# Reading side-chain swaps in a minibinder against uL18

The target was the bacterial large ribosomal subunit protein uL18.

Target sequence: MSKTAQKSVLRERRKKRIRKKIGGGTSERPRLSVFRSDMHVYAQVIDDLNGVTLASVSSFERGNHRRANVEVCQELGKTLAERCKAKNIGAVVFDKNGFAYHGRVKALADGARDGGLQF

Starting minibinder sequence: NEEIERAIRRLADAAKGKPPKPGAEQFRIVRREVDRLDLDLSDKEKDDIAMRVVDLMAGEAVEETERRAAEAAQ

Backbone model:
Amino acid sequence: MSKTAQKSVLRERRKKRIRKKIGGGTSERPRLSVFRSDMHVYAQVIDDLNGVTLASVSSFERGNHRRANVEVCQELGKTLAERCKAKNIGAVVFDKNGFAYHGRVKALADGARDGGLQF
Amino acid sequence: NEEIERAIRRLADAAKGKPPKPGAEQFRIVRREVDRLDLDLSDKEKDDIAMRVVDLMAGEAVEETERRAAEAAQ
């Protein structure tokens, strides 16, 4: 195996370890998965062990035609935390799905922490 | 716009009654279906459509989880 091919294999192993560390969610500590587009953001709280979605929030709750900004995302994070508390969910594993941890993604996480979610 | 709205509802309805999928996997599957619609849309517009479909599916999945929990408690 060439040095180039071996480096590719090692890089893939590192990516798998990082994904495994973030891990799948459980009922006790479900996965908070965040996605965004140019206009919108959504988050789901997923029990990967049982294959169910426990809670969700999205900027579509504020209208389809309005771009979600940092303030909206922070409010959505607080709303998500309230929905989680209603279902006795206090701790999550954060999964930003490869998005950079800043801007709207960070705002949603900050709002969720302000609302009492631990991660 | 109206053609897009019909496509969104069709894609979300097609997932009814099916087991929920992890969010990242669900987005990739839905985005492929949006690509297949052969609409003259940018990648950003297709991402927004796919996210809206996934959001609708997530709401259905939450409601299904709550319904099953209520039935089990009876």

All structures here were computer models, and the effects on binding were predicted from them rather than measured.

## The binder's loop and the surface around target F35

The first mutant carried G23Q. In the starting design, this loop glycine lay lightly against target R31, F35, Y42, Q44 and I46. The swap was predicted to impair binding severely, so the starting design remained the running best. The mutant could not be placed reliably on the target. Glycine has no side chain and allows unusual backbone angles, so glutamine may have crowded a close approach or strained the loop.

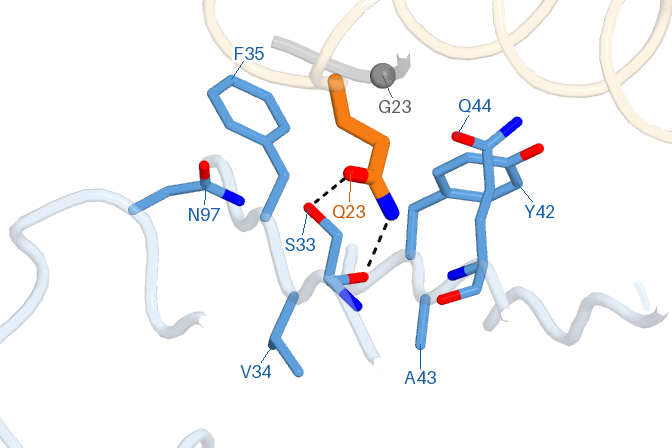
Binder swap G23Q, with the old residue in gray, the new one in orange and target residues, including F35, Y42 and Q44, in blue. These views use one predicted model apiece and draw its polar contacts as dashes; the description keeps to bonds found in a majority of the models.

M51T changed a methionine in the binder's third helix that rested against target F35, R36, V41, Y42 and F60. Owing to this swap, the modelled complex weakened greatly, and no dependable binding position emerged. Threonine is short, polar and branched next to the backbone, so it probably could not fill this largely aromatic patch.

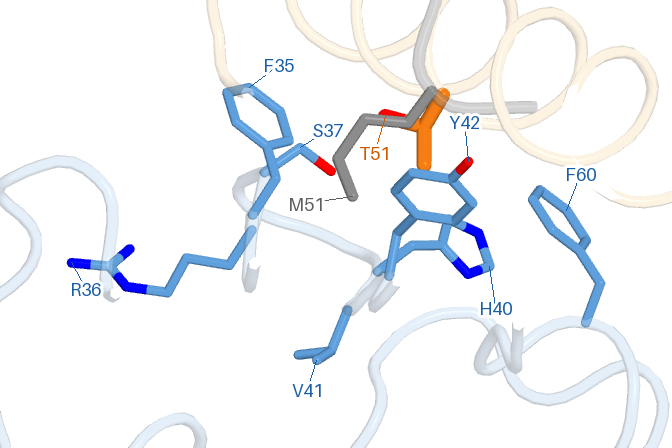
Binder swap M51T among target F35, R36, Y42 and F60.

The next mutant paired P20N with A24E. Binder P20 grazed target G51, V52 and T53 from the loop, while A24, in the second helix, sat against target F35. Predicted binding strength was about level with the running best, and the pair was not kept. N20 formed a hydrogen bond to target T53, and E24 still leaned on F35. A hydrogen bond may add little when its partners must give up water to form it, although the swaps could also have offset each other.

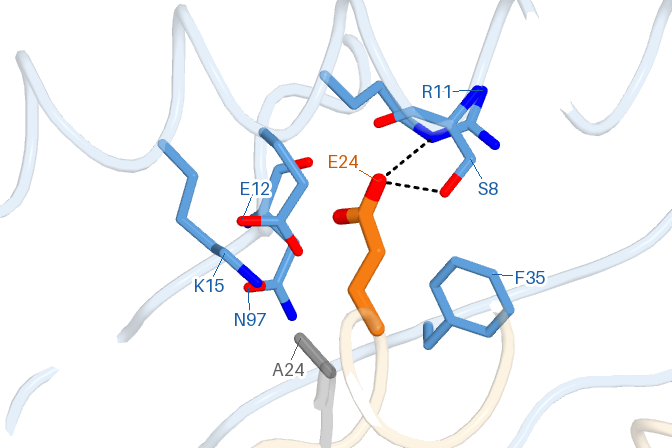
Binder swap A24E with target R11, K15, F35 and N97.

G23S, D55Y and V62W came together. Binder G23 skimmed the target around Q44, D55 hydrogen-bonded to target S58 and touched F60, and V62 lay on target T53, L54 and A55. In the prediction, the trio appeared to impair binding badly, leaving no trustworthy arrangement to inspect. Each swap added bulk, which made crowding plausible, but none could be blamed individually.

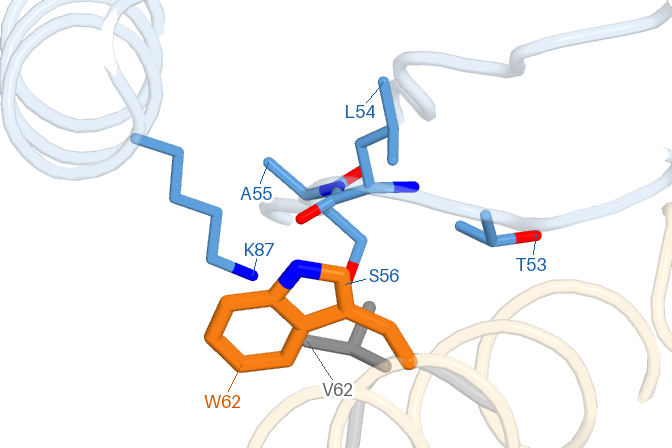
Binder swap V62W, overlaid on the earlier design's pose, near target T53, L54, A55 and K87.

Another mutant combined P20D, A24R and M51Y. Binder P20 brushed the target strand around V52, A24 met target F35, and M51 occupied the patch of target F35, Y42 and F60. With these swaps, the computed complex weakened sharply, and its geometry became uncertain. A rigid tyrosine ring might have fitted poorly where methionine could bend, though the accompanying swaps clouded that reading.

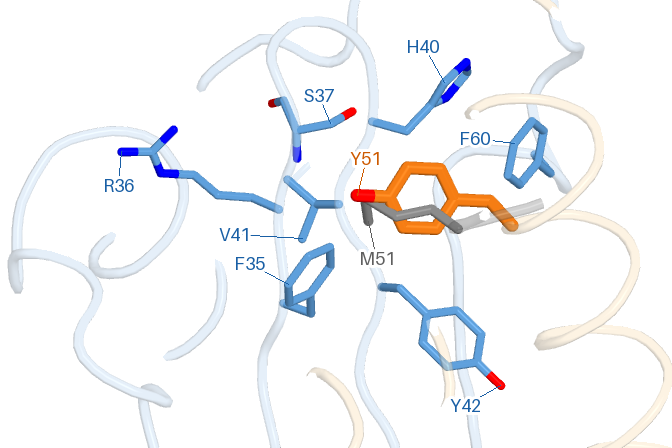
Binder swap M51Y beside target F35, H40, Y42 and F60.

## The third helix along the target's strands

A61T altered a binder alanine that only just reached target T53. Predicted binding strength was far lower than for the running best, and the mutant found no convincing seat on the target. So faint an original contact did not explain the loss. Threonine's branch near the backbone is unfavorable in helices, and it may also have needed room where the helix passed the target strand.

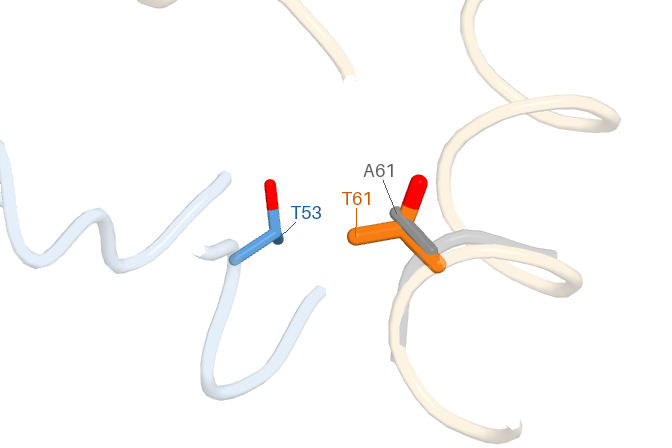
Binder swap A61T, overlaid on the earlier design's pose, opposite target T53.

K44N, A61F and E66Q were spread along the third helix. Binder K44 touched target D38, A61 lay near target T53, and E66 formed a salt bridge with target K87. Together, the swaps were predicted to impair binding heavily, and no reliable complex resulted. Removing charges that complemented the target could have contributed, as could placing a large ring at position 61.

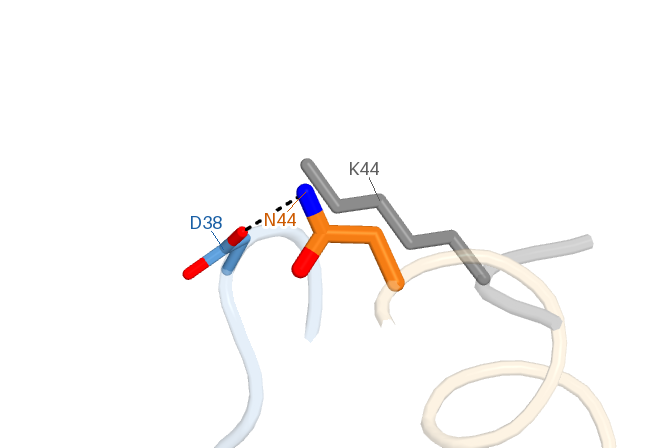
Binder swap K44N next to target D38.

The following mutant carried M51D, R52W and V54W. Binder M51 covered the target's aromatic patch, R52 lay along target F60 and N64, and V54 met target Y42. Owing to the combination, the modelled complex weakened drastically, with no clear binding position. Burying aspartate's charge among aromatic rings would probably be costly, and the tryptophans may have been too large, but these effects were not separated.

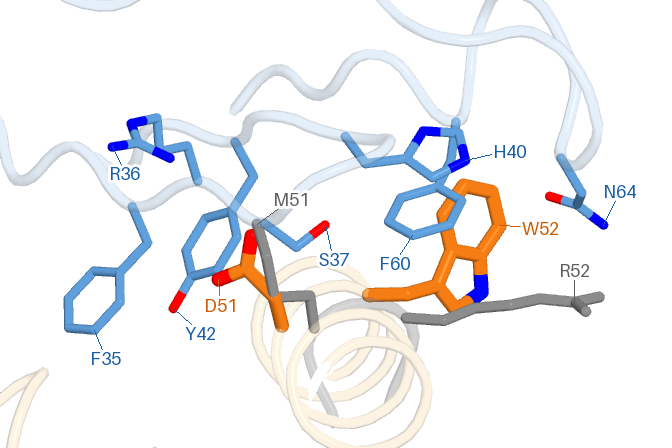
Binder swaps M51D and R52W, overlaid on the earlier design's pose, with target F35, Y42, F60 and N64.

A58N replaced a binder alanine that rested on target Q44. Predicted binding strength was higher than for the running best, and this mutant took its place. N58 kept the contact and added a hydrogen bond to Q44. Binder Q26 and the backbone of G23 also bonded to that glutamine, while binder P22 settled against target I46. The small amide seemed to supply a polar partner that alanine could not, perhaps helping the loop to seat as well.

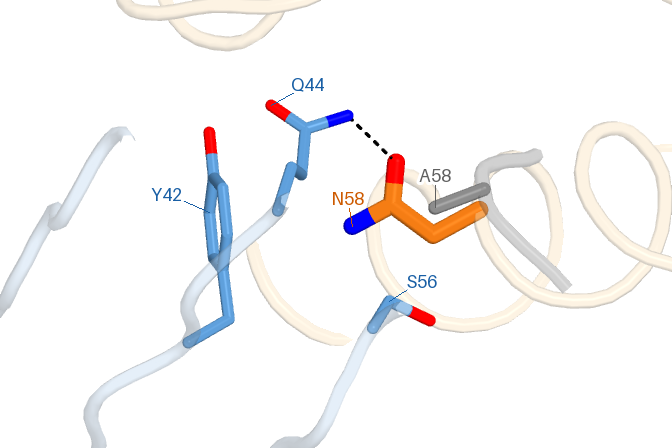
Binder swap A58N near target Y42, Q44 and S56.

On that background, N58F was paired with A61T. Binder N58 had been hydrogen-bonded to target Q44, and A61 had made glancing contact with target T53. The pair appeared to impair predicted binding severely, and the binder's placement was unresolved. Phenylalanine could not reproduce the amide's hydrogen bond, but A61T had already been very damaging alone, so the ring's own cost remained unknown.

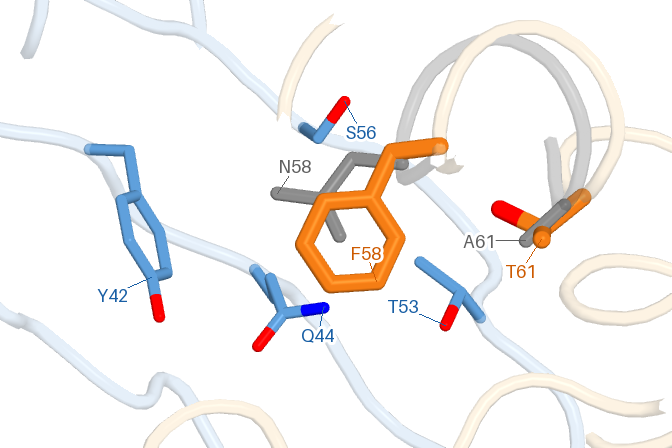
Binder swaps N58F and A61T, overlaid on the earlier design's pose, with target Y42, Q44 and T53.

## The second and third helices together

F27E, M51L and A61Q formed the next mutant. Binder F27 lay against target F35, M51 spanned target F35, R36, S37, H40, V41, Y42 and F60, and A61 grazed target T53. Owing to these swaps, the modelled complex strengthened, and all three joined N58 in the running best.

E27 still touched target F35, L51 retained F35, R36, S37 and F60, and Q61 hydrogen-bonded to the backbone of target T53. Elsewhere, binder P22 gained target G51 and V52, and binder D55 gained target Y42. Binder Q26 and N58 lost their hydrogen bonds to target Q44, and binder A24 eased away from target N97. Leucine plausibly preserved the nonpolar packing with less flexibility, while glutamine offered reach without threonine's early branch. The gain belonged to the set, however, and could have concealed an unfavorable member.

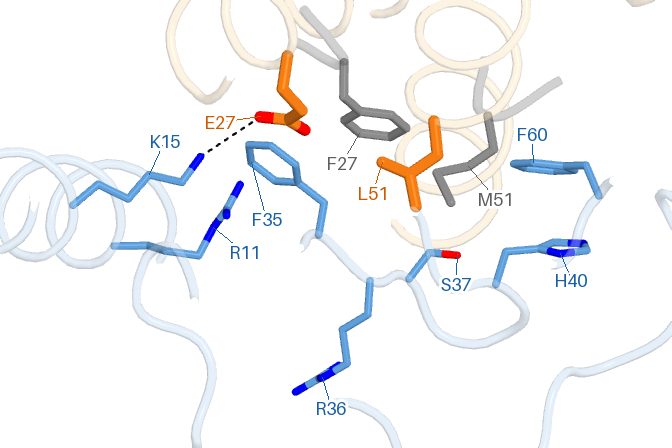
Binder swaps M51L and F27E with target K15, F35, R36 and F60.

Q26V, K44R and N58M followed. Binder Q26 now only brushed target Q44, K44 met target D38, and N58 hydrogen-bonded to target Y42 while resting on Y42 and T53. Computed binding strength fell far below that of the running best, and the mutant had no well-defined position. Losing the polar amide at 58 was one possible cause, though valine in the second helix or the larger arginine could also have mattered.

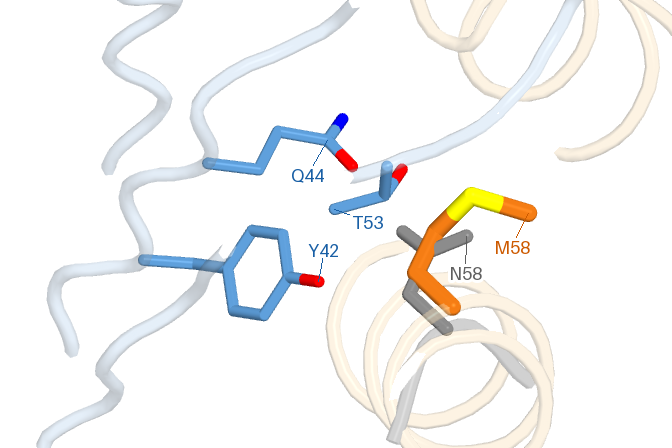
Binder swap N58M beside target Y42, Q44 and T53.

P20D, E33R and A70E changed the binder's loop, second helix and third helix, respectively, at positions with no lasting target contact. The swaps were predicted to impair binding greatly. None of the new residues engaged the target steadily either, so the contacts did not explain the result. An indirect effect, such as loosening the loop by removing a proline, was possible.

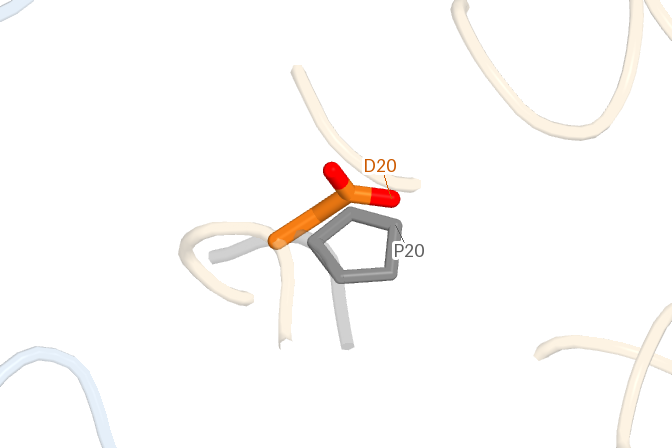
Binder swap P20D, with no target residue near enough to be drawn.

R52Q, D55Y and Q61F all lay in the third helix. Binder R52 touched target F60 and N64, D55 bonded to target S58 while contacting Y42 and F60, and Q61 bonded to the target backbone at T53. With these swaps, the predicted complex weakened, and the running best stood.

The binder took up a different position. Q52 lay on target F35 and Y42 and hydrogen-bonded to the latter. Y55 bonded to target S33 and, through its backbone, to Q44, while F61 had no stable partner. These new contacts apparently did not make up for the arrangement they replaced.

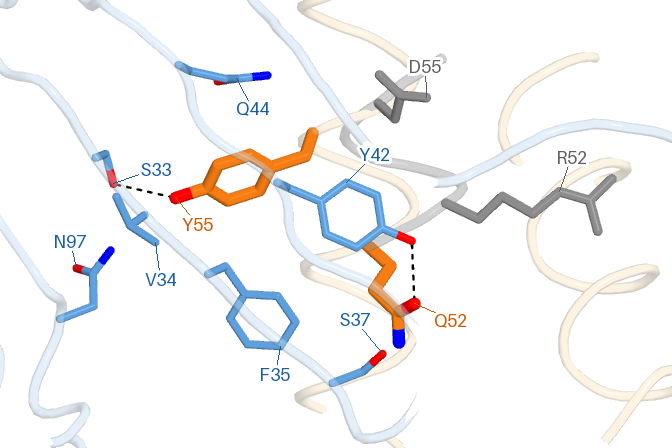
Binder swaps D55Y and R52Q with target S33, F35, Y42 and Q44.

A24R and E27F changed the second helix, the latter restoring the starting residue. Binder A24 lightly touched target F35 and N97, and E27 rested on F35. Predicted binding strength was higher than for the running best, and both swaps were carried forward. R24 remained in only slight contact with the same residues, F27 lay against target F35, and binder L51 gained target H40. An aromatic ring probably suited F35 better than a carboxylate did, although neither swap was tested alone.

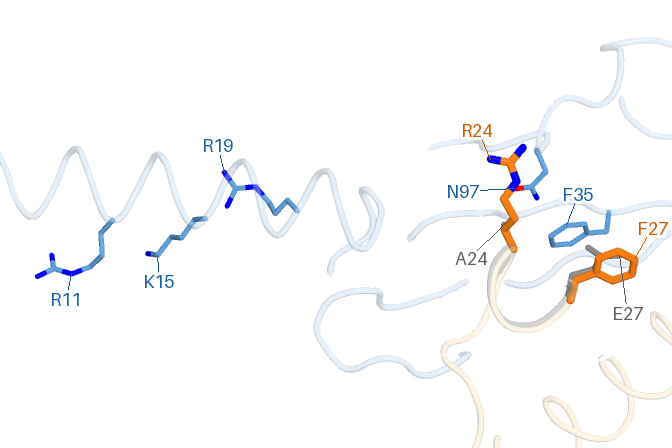
Binder swaps A24R and E27F near target R11, K15, F35 and N97.

## Around target Y42, Q44 and S58

G23Q was then applied to this running best, in which the binder glycine's backbone hydrogen-bonded to target Q44. The swap appeared to impair modelled binding severely, and no credible placement was found. The matching result in two backgrounds supported the inference that this loop needed glycine's small size or its backbone freedom.

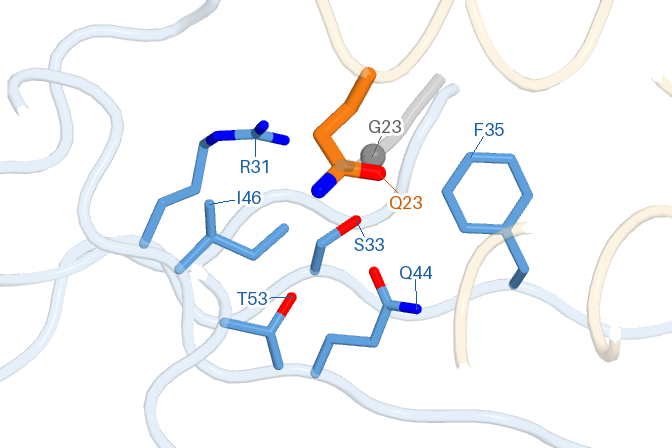
Binder swap G23Q among target R31, F35, Q44 and I46.

N58A returned the starting alanine to a position where the binder's asparagine bonded to target Y42 and touched T53. Owing to this swap, the computed complex weakened greatly. A58 still contacted Y42, but without the hydrogen bond. Binder P22 lost target V52, although binder R24 gained target F35 and binder V62 gained target A55. Asparagine had now outperformed alanine in both directions of the swap, suggesting that its amide helped position the helix and the neighboring loop.

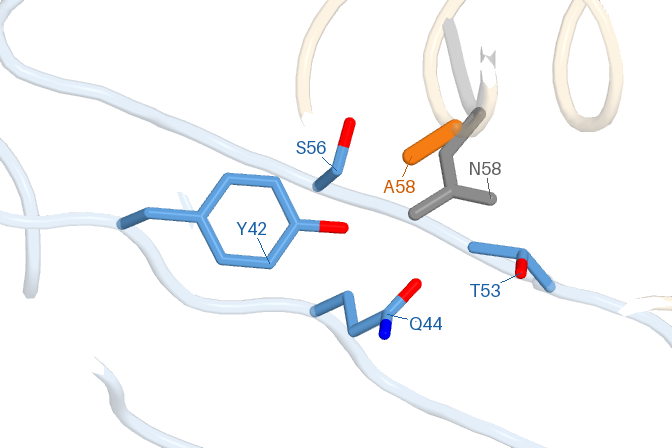
Binder swap N58A with target Y42, Q44, T53 and S56.

D55P replaced the binder aspartate that hydrogen-bonded to target S58 and lay against Y42 and F60. Expected binding strength was far lower than for the running best. P55 still touched Y42 and S58, but the hydrogen bond and the F60 contact were gone. Binder L51 also lost target F60 and binder R52 lost target N64, while binder D48 gained packing and a hydrogen bond at target M39. Proline lacks both a polar side chain and the backbone hydrogen that a helix uses, so it probably disturbed this whole stretch.

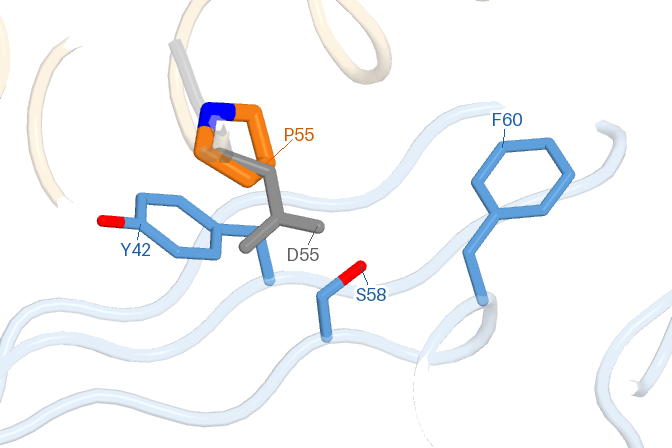
Binder swap D55P facing target Y42, S58 and F60.

L51M and N58A restored two starting residues together. Binder L51 contacted target F35, R36, S37, H40, Y42 and F60, while N58 bonded to target Y42 and touched T53. The pair was predicted to impair binding greatly and was not kept.

M51 held leucine's contacts and added target V41, and A58 rested on target Q44. Binder R24 and V62 again gained target F35 and A55, respectively, but binder G23 lost its backbone hydrogen bond to Q44. Since N58A alone had caused a large loss, methionine was not necessarily harmful, but its wider reach did not rescue the mutant.

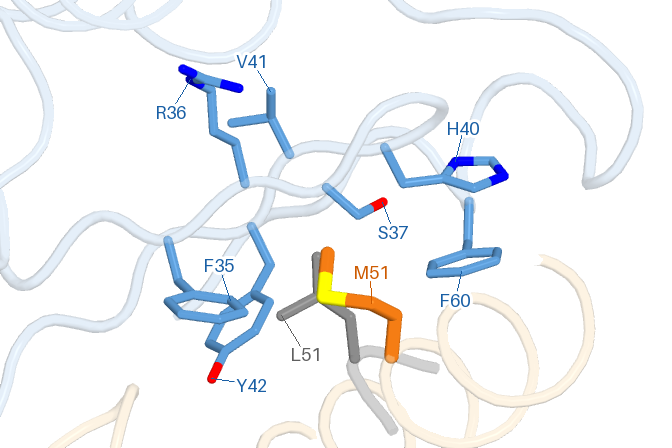
Binder swap L51M among target F35, V41, Y42 and F60.

## The whole interface

The best design overall was the one formed by adding A24R and E27F. It differed from the start by A24R, M51L, A58N and A61Q. Its predicted binding was far better than that of the starting design, and its interface was modelled with confidence.

Final sequence: NEEIERAIRRLADAAKGKPPKPGREQFRIVRREVDRLDLDLSDKEKDDIALRVVDLMNGEQVEETERRAAEAAQ

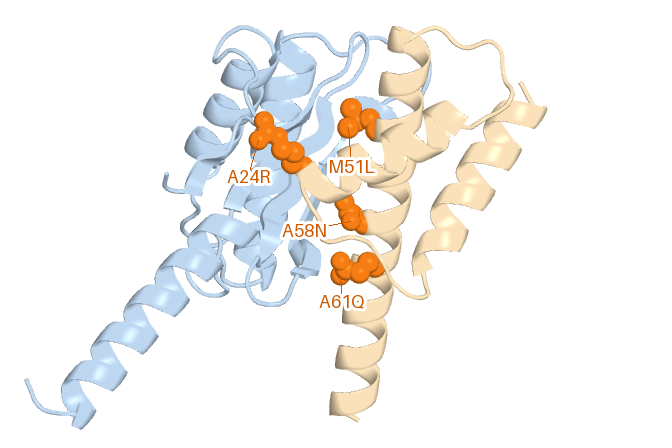
The whole final complex, with the target in pale blue, the binder in pale orange and the side chains that differ from the start as orange spheres.

The predictions favored a binder that covered target F35, Y42 and F60 with nonpolar side chains: leucine at binder position 51, supported by F27 and V54. Methionine also fitted at 51, and leucine's advantage was never isolated. Likewise, R24 arrived together with F27 and had no established benefit of its own.

Beside that patch, the predictions favored well-placed polar groups. The clearest case was binder N58, bonded to target Y42. The best model also joined binder D55 to target S58, binder Q61 to the backbone of target T53, and binder D48 to target S37. In the binder's loop, glycine at 23 offered its backbone to target Q44, while P22 lay on target I46, G51 and V52. Binder R52 and V62 extended the packing along the third helix, and binder K44 and E66 met opposite charges at target D38 and K87, though these four were changed only in combinations.

The predictions most clearly disfavored glutamine at binder position 23, threonine at 51 or 61, proline at 55 and alanine in place of N58. Every mutant that put a new aromatic ring into the third helix also fared worse, though always alongside other swaps. Overall, they favored a close-fitting glycine loop and a regular helix bearing moderately sized nonpolar side chains, with hydrogen-bonding partners facing the target's strands.